Mutations in a minibinder against 5-formyltetrahydrofolate cyclo-ligase

The target was 5-formyltetrahydrofolate cyclo-ligase from Akkermansiaceae, an enzyme of folate metabolism.

Target sequence: MPETSTALLKQKLRGAVLSRLKALPDETRAHYSADLRTRLAPLLSGDTPLNICLFAPLAHEVDLMPLLKDHPQHRYHFPLCLPGRKLAFHLVRNPVEDLEPGVLGILAPKPALPLLAPEAADLIIVPGVAFTKDGNRLGYGGGYYDRYLPLCRQARLVSTAFPEQMQDTLPHDIHDCTIPLILTAGKR

Starting design, a 68-residue minibinder: MSLLQELVRDFIYAYIDFVPYGEAGEKAAVEELKKDPKFKGFDLTLESIKKLFKKNRDEFEEFIGVLR

In silico complex, binder last:
Amino acid sequence: MPETSTALLKQKLRGAVLSRLKALPDETRAHYSADLRTRLAPLLSGDTPLNICLFAPLAHEVDLMPLLKDHPQHRYHFPLCLPGRKLAFHLVRNPVEDLEPGVLGILAPKPALPLLAPEAADLIIVPGVAFTKDGNRLGYGGGYYDRYLPLCRQARLVSTAFPEQMQDTLPHDIHDCTIPLILTAGKR
Amino acid sequence: MSLLQELVRDFIYAYIDFVPYGEAGEKAAVEELKKDPKFKGFDLTLESIKKLFKKNRDEFEEFIGVLR
């Protein structure tokens, strides 16, 4: 059973990386997040409004929410989980008003907000637990982005990584999407 | 993995395969957990499970990432 061996390896690696991320001081996490927002700025500095897929951070994740204020010309869309391990992305203009606690308190956009057609996405910031320089991504295991990303024919795919998330190699499944650009924060 | 962590994981994976989503889906996931005798020592209500998640959020936040 290839999924049994690979799945166990992925689970062990997720645990190891997440343990390191949870151990980061809040100041270090904030510094990495600011560095990554700076590294993203060249992709966001143009005058033409882009449709950008973002995410509300979990406590251990990079905080990219300030992009909405720092680069306000763009339209920012946030994921909502649907049955079948599918994602819908909805326009969020004001995170305080537009995001609400969903299952287990995960912030998600209100379903009535404008829906983004996947073909209209210009830039997707793809979350993950770990990454390689070659663009392999280890996600959380739900498969949501792996199902969504192939629908986004025109989007640039980018991930942001803390140094602790970078691995030399990752277990790779034939259906795992490759991320062409991994921005890595500088180690402190 | 602790039994509490297995409870949270199994709740999440039960939830992501149900239709519809939302509170109805959460309640359905709780009913799936009741079928597994290893969880018989827990108070298997949606309210109690949500309290366990909130009380132990730091241990479980990465499992919540499965829902993305």

The site on the target took in helical residues such as Leu18, Lys22 and Tyr144, strand residues including Pro83, Arg85, Val103 and Ile106, and loop residues such as Leu58, Leu104 and Tyr140. All structures and outcomes here were computed, and no binding was measured. Each mutant was made from the best design so far and compared with it.

P20A was predicted to weaken binding. The binder's Pro20 had no steady contact with the target, yet the mutant could not be placed reliably. Contacts did not explain this, though proline's rigidity may have helped shape its loop.

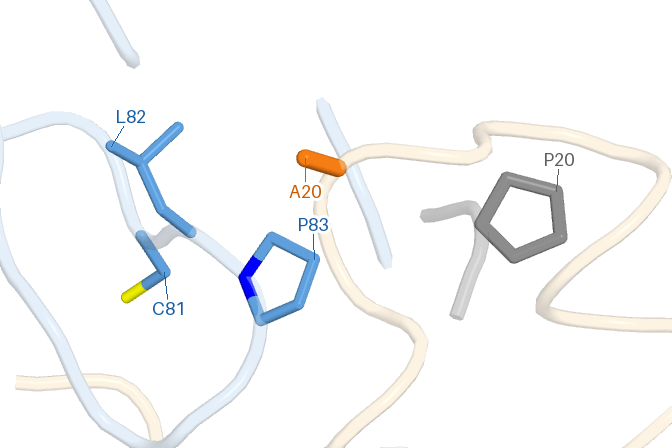
P20A overlaid on the earlier pose near target Cys81, Leu82 and Pro83, with the old side chain gray, the new one orange and target residues blue. In every panel, a dashed line is a polar contact in that particular model; the text follows the consensus of the predictions, so the two can differ.

I64M was predicted to destabilize the complex severely. Ile64, in the binder's fourth helix, had rested against the target's Leu104 and Ile106, and with methionine the binding pose became uncertain. Methionine is also hydrophobic, so its longer, more flexible shape was the likelier problem.

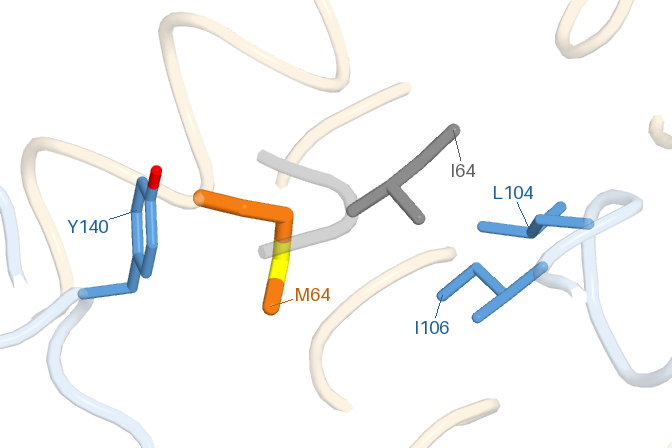
I64M overlaid on the earlier pose, with target Leu104, Ile106 and Tyr140.

V19A with I64R was predicted to be damaging, and no clear pose emerged. The pair shortened a binder loop residue that touched the target's Pro83 and put a charge where Ile64 had met nonpolar side chains. Either could have contributed.

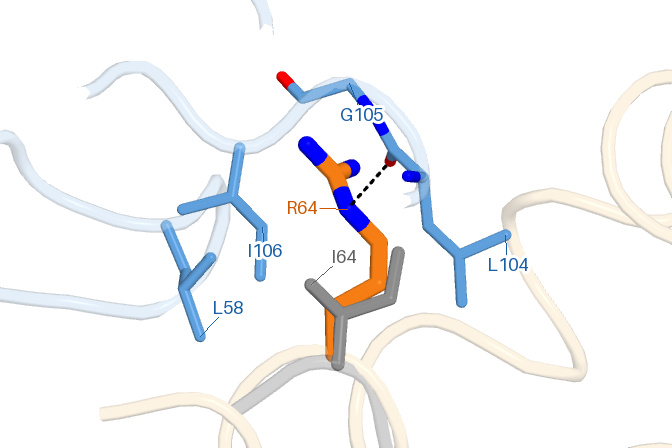
I64R with target Leu58, Leu104 and Ile106.

F18Y with R68L was predicted to weaken binding greatly, leaving the placement in doubt. The binder's Phe18 had only grazed the target's Pro83. Its terminal Arg68, however, had hydrogen bonded to the target's Ala56 backbone, lain against Leu58 and formed a salt bridge with the target's Glu61. A leucine side chain can make neither polar interaction, which made R68L the more obvious suspect.

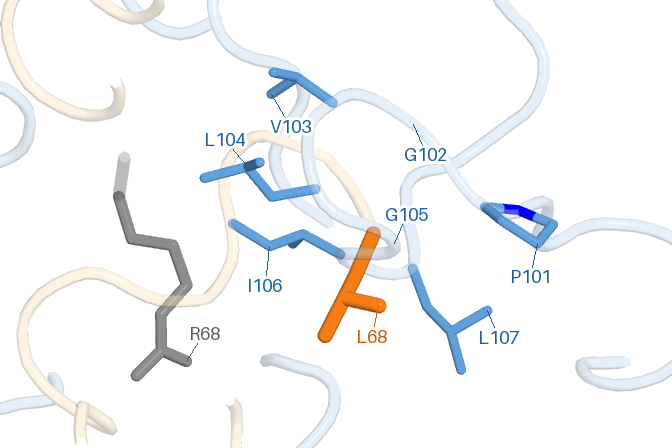
R68L overlaid on the earlier pose, near target Val103, Leu104 and Ile106.

Y15I with L67Y was predicted to destabilize the complex. The binder's Tyr15 and Leu67 had both touched the target's Val103, and Leu67 also reached Ile106. Removing one ring and adding another may have spoiled the fit around this patch, but no dependable pose was available to show how.

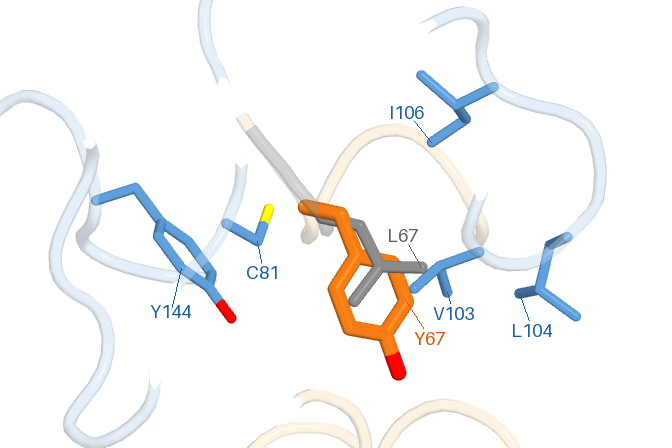
L67Y with target Val103, Ile106 and Tyr144.

I12M was predicted to be highly damaging. Ile12, in the binder's first helix, had leaned on the target's Leu104, and the mutant had no well-defined position. As at position 64, a compact branched side chain seemed to suit that leucine better than methionine did.

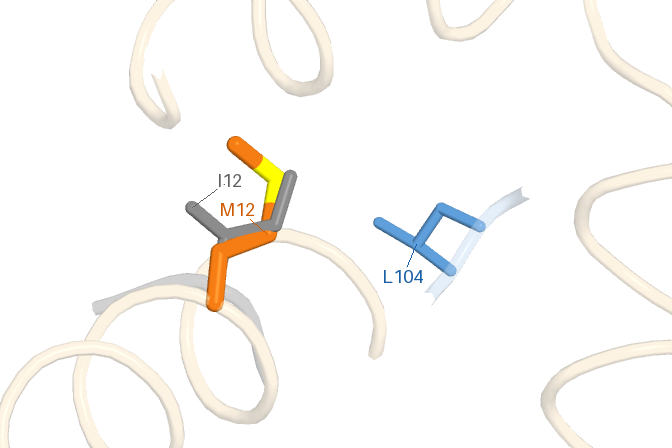
I12M with target Leu104.

For I16E with R68Y, the prediction was much weaker binding and an unresolved pose. The binder's Ile16 had sat against the target's Arg85 and Tyr144. Glutamate brought a charge beside that aromatic ring, while tyrosine at 68 could not keep the salt bridge to the target's Glu61. Their effects could not be separated.

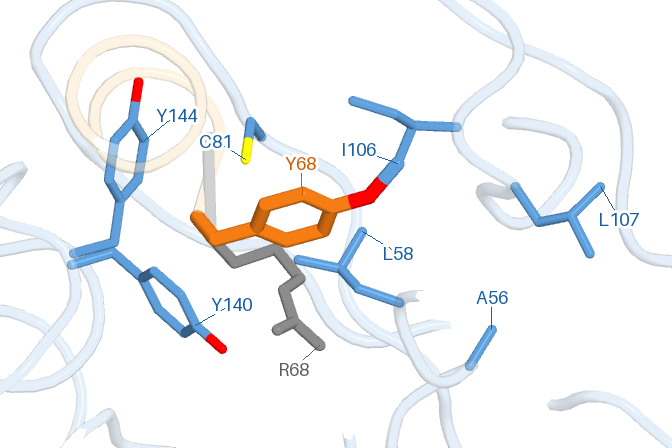
R68Y with target Ala56, Leu58, Ile106 and Tyr140.

Y21H with D58E was predicted to be damaging, again without a trustworthy pose. The binder's Tyr21 had covered the target's Cys81, Leu82 and Pro83, hydrogen bonding to the Leu82 backbone and to Tyr144. The binder's Asp58 had bonded to the target's Lys22 through its backbone, which glutamate could in principle also do. The cause remained open.

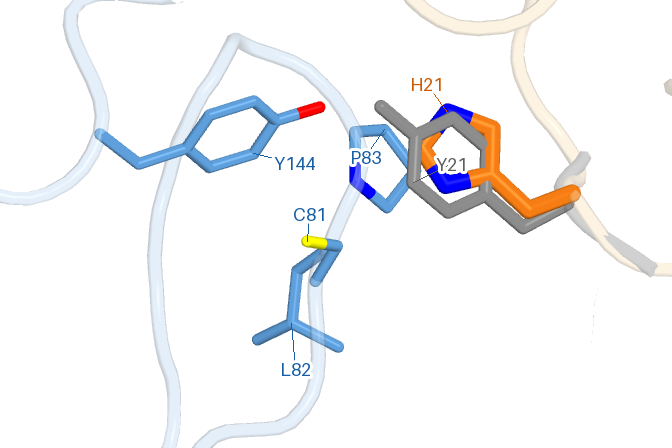
Y21H overlaid on the earlier pose, with target Cys81, Leu82, Pro83 and Tyr144.

V19S with Y21Q was predicted to strengthen binding, and this mutant became the best design so far. In the binder's loop, Ser19 only brushed the target's Pro83, while Gln21 kept contact with that proline but lost the tyrosine's other interactions. Fewer contacts did not explain a gain. Smaller polar residues may have let the loop settle more easily, and Tyr21 was evidently dispensable in this pairing.

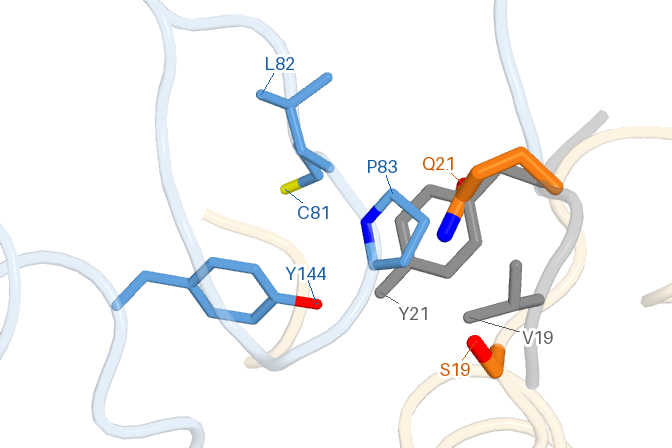
Y21Q and V19S with target Cys81, Leu82, Pro83 and Tyr144.

M1T with R68N was predicted to destabilize the complex sharply, and the pose became unreliable. The binder's Met1 had no lasting target contact, whereas Arg68 had lain along the target's Leu58 and paired with its Glu61. Asparagine is short and neutral, so losing arginine's reach and charge was the probable cause.

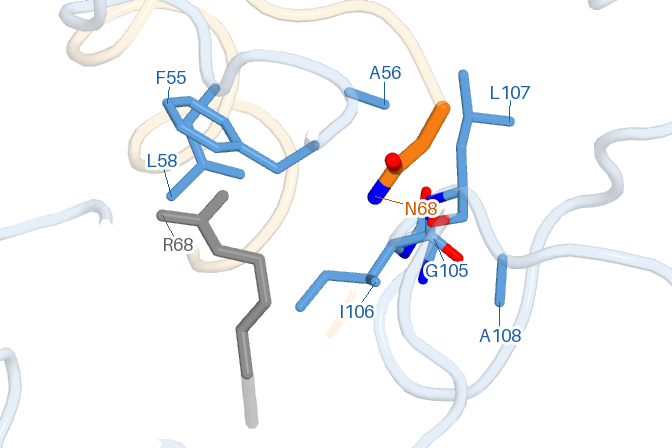
R68N overlaid on the earlier pose, with target Phe55, Ala56, Leu58 and Ile106.

E62P was predicted to weaken binding. Proline in the binder's fourth helix still touched the target's Leu18 but gave up the salt bridge to Lys22, and it may have strained the helix. Elsewhere, the binder's first helix picked up contacts with the target's Val103, Arg85 and Cys81. The binder's Ile16 and Asp17 lost their hold on Arg85, however, and its Gln21 left Pro83.

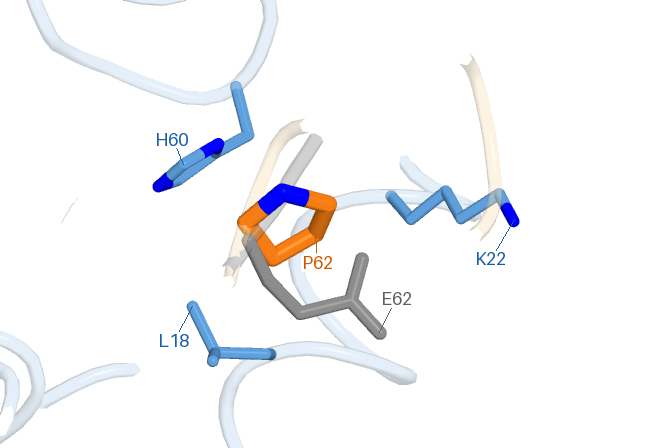
E62P with target Leu18, Lys22 and His60.

E61D with E62I was predicted to be very damaging, with no credible placement. The binder's Glu61 had touched the target's Ala59 and hydrogen bonded to its backbone, which a shorter aspartate might not reach. Isoleucine at 62 removed the charge that had paired with the target's Lys22. Both losses were plausible contributors.

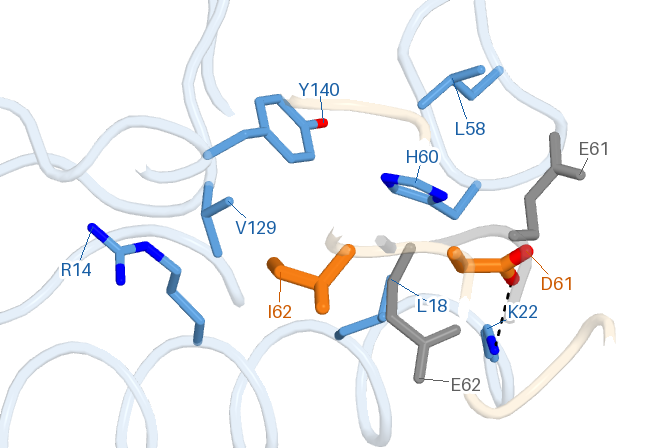
E61D and E62I with target Leu18, Lys22, Leu58 and His60.

D17T was predicted to weaken binding substantially. The binder's Asp17 had formed a salt bridge with the target's Arg85, and with neutral threonine the pose was uncertain. As a lone mutation, this suggested that the charge pair helped anchor the first helix.

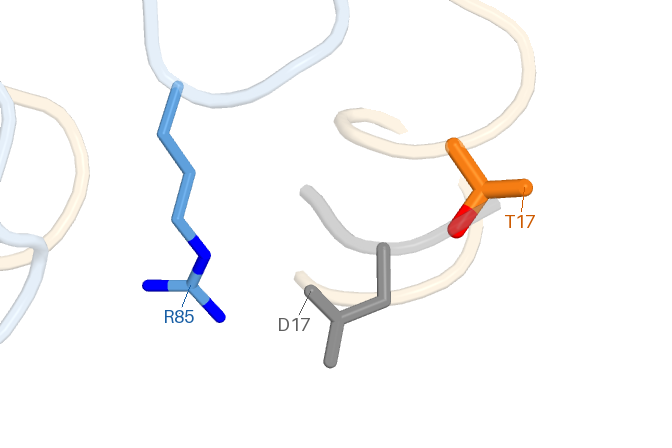
D17T with target Arg85.

I64L was predicted to stabilize the complex and was carried forward. Leucine kept the contacts with the target's Leu104 and Ile106 and added Leu58, while the binder's Gln21 gained a hydrogen bond to the target's Cys81 backbone. Leucine branches farther from the backbone than isoleucine, which apparently let it span the patch without methionine's extra flexibility.

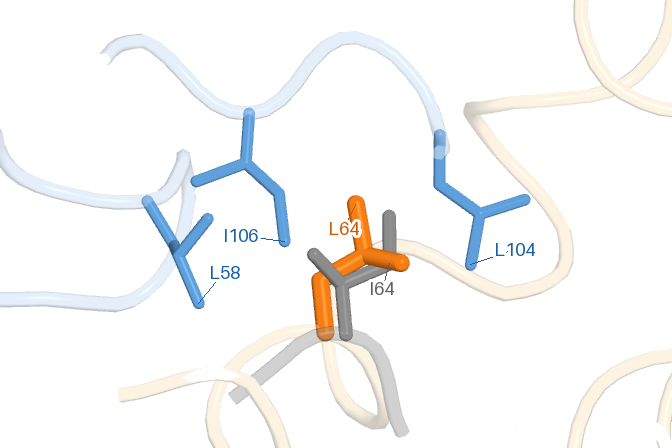
I64L with target Leu58, Leu104 and Ile106.

I16A with V66I was predicted to be advantageous, giving a new best design so far. The binder's Ala16 stayed against the target's Tyr144 but no longer met Arg85, and Ile66 kept valine's contact with Tyr140. The backbone of the binder's Tyr13 gained a hydrogen bond to Arg85, and its Leu67 moved from Val103 and Ile106 to Tyr144. Gln21 lost its bond to Cys81. The smaller residue at 16 may have allowed this repacking, but neither mutation was tested alone.

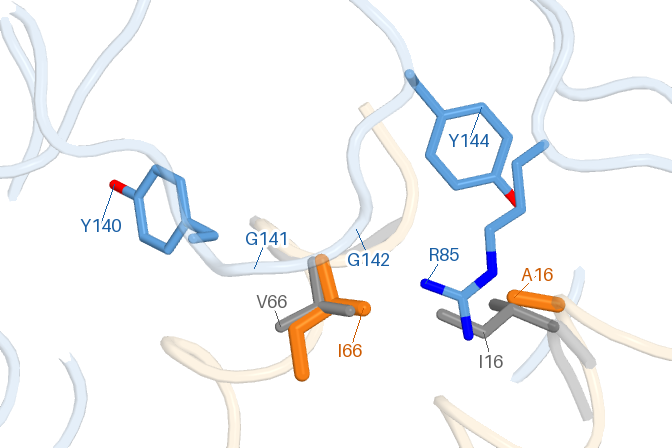
I16A and V66I with target Arg85, Tyr140 and Tyr144.

L64I with G65L was predicted to destabilize the complex markedly. The restored isoleucine touched only the target's Ile106, losing Leu58 and Leu104. Where the binder's Gly65 had skimmed the target's Leu58 and Tyr140, leucine pressed on both and on His60. The binder's Leu67 and Arg68 gained contacts with Ile106 and Phe55, but its Glu61 came away from Ala59 and its Tyr13 lost the bond to Arg85. Since Ile64 had been accommodated earlier, bulk at 65 may have wedged the helix out of place.

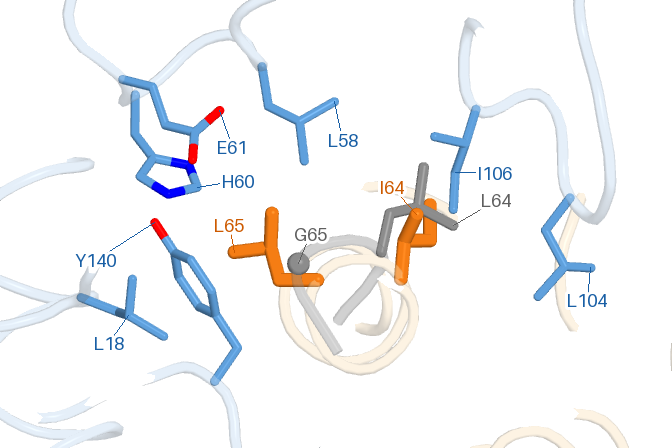
L64I and G65L with target Leu58, His60, Leu104, Ile106 and Tyr140.

F53Y was predicted to be tolerated, with little net change, and was not kept. In the binder's third helix, either ring lay against the target's Leu104, and the hydroxyl found no target partner. The binder's Glu61 lost its nonpolar contact with the target's Ala59.

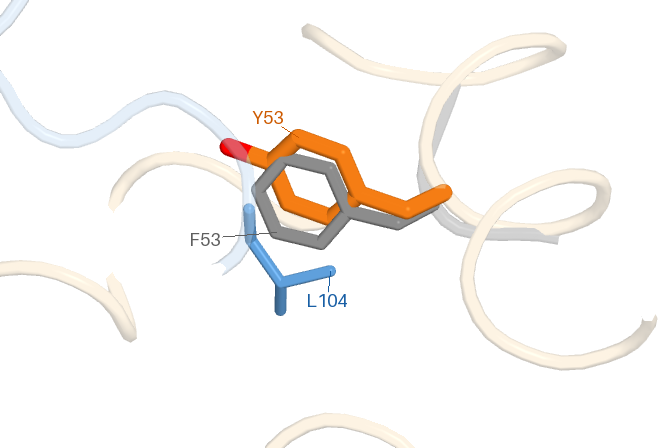
F53Y with target Leu104.

F18T was predicted to strengthen binding and was retained. The binder's Phe18 had no persistent target contact by this stage, and threonine came only lightly against the target's Pro83. The binder's Tyr13 lost its backbone bond to Arg85. Contacts did not account for the gain, though a small polar residue may have suited this loop better than an unengaged ring.

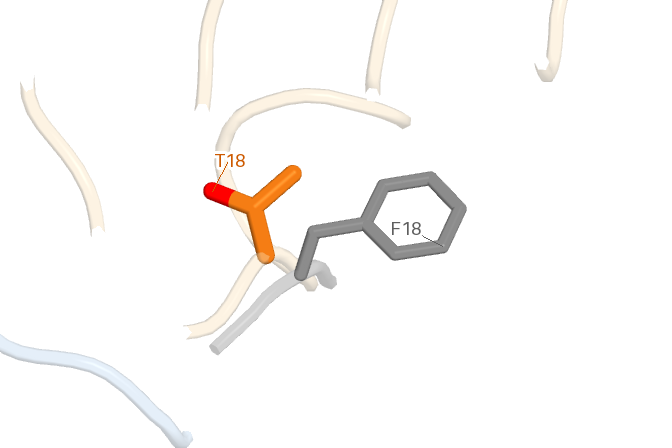
F18T, with no target residue close enough to be drawn.

This mutant was the best design overall, carrying I16A, F18T, V19S, Y21Q, I64L and V66I. It was predicted to bind far better than the starting design, with a confidently modelled interface in which the binder's Ala16 again touched the target's Arg85.

Final design: MSLLQELVRDFIYAYADTSPQGEAGEKAAVEELKKDPKFKGFDLTLESIKKLFKKNRDEFEEFLGILR

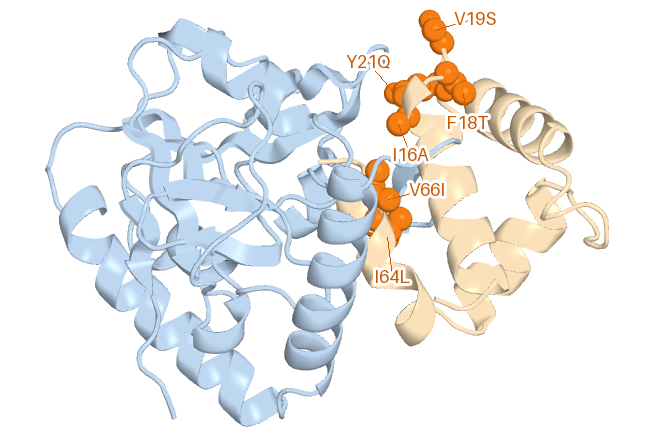
The final complex, with the target pale blue, the binder pale orange and side chains that differ from the start as orange spheres.

For this target, the predictions favored branched hydrophobic side chains around its Leu104: isoleucine at binder position 12, and leucine at 64, where it also reached Leu58 and Ile106. Phenylalanine or tyrosine served at binder position 53. Around this core they favored charged anchors, with the binder's Asp17 facing the target's Arg85, Glu62 facing Lys22, and Arg68 facing the target's Glu61, although Arg68 was only ever replaced alongside another mutation. Near the target's Pro83, the preferred binder loop kept Pro20 and had polar residues at 18, 19 and 21. Alanine at binder position 16 and isoleucine at 66 were favored as a pair, against the target's Tyr144 and Tyr140. The predictions argued against methionine at binder positions 12 and 64, proline at 62, removal of the charged anchors and, less certainly, bulk at 65.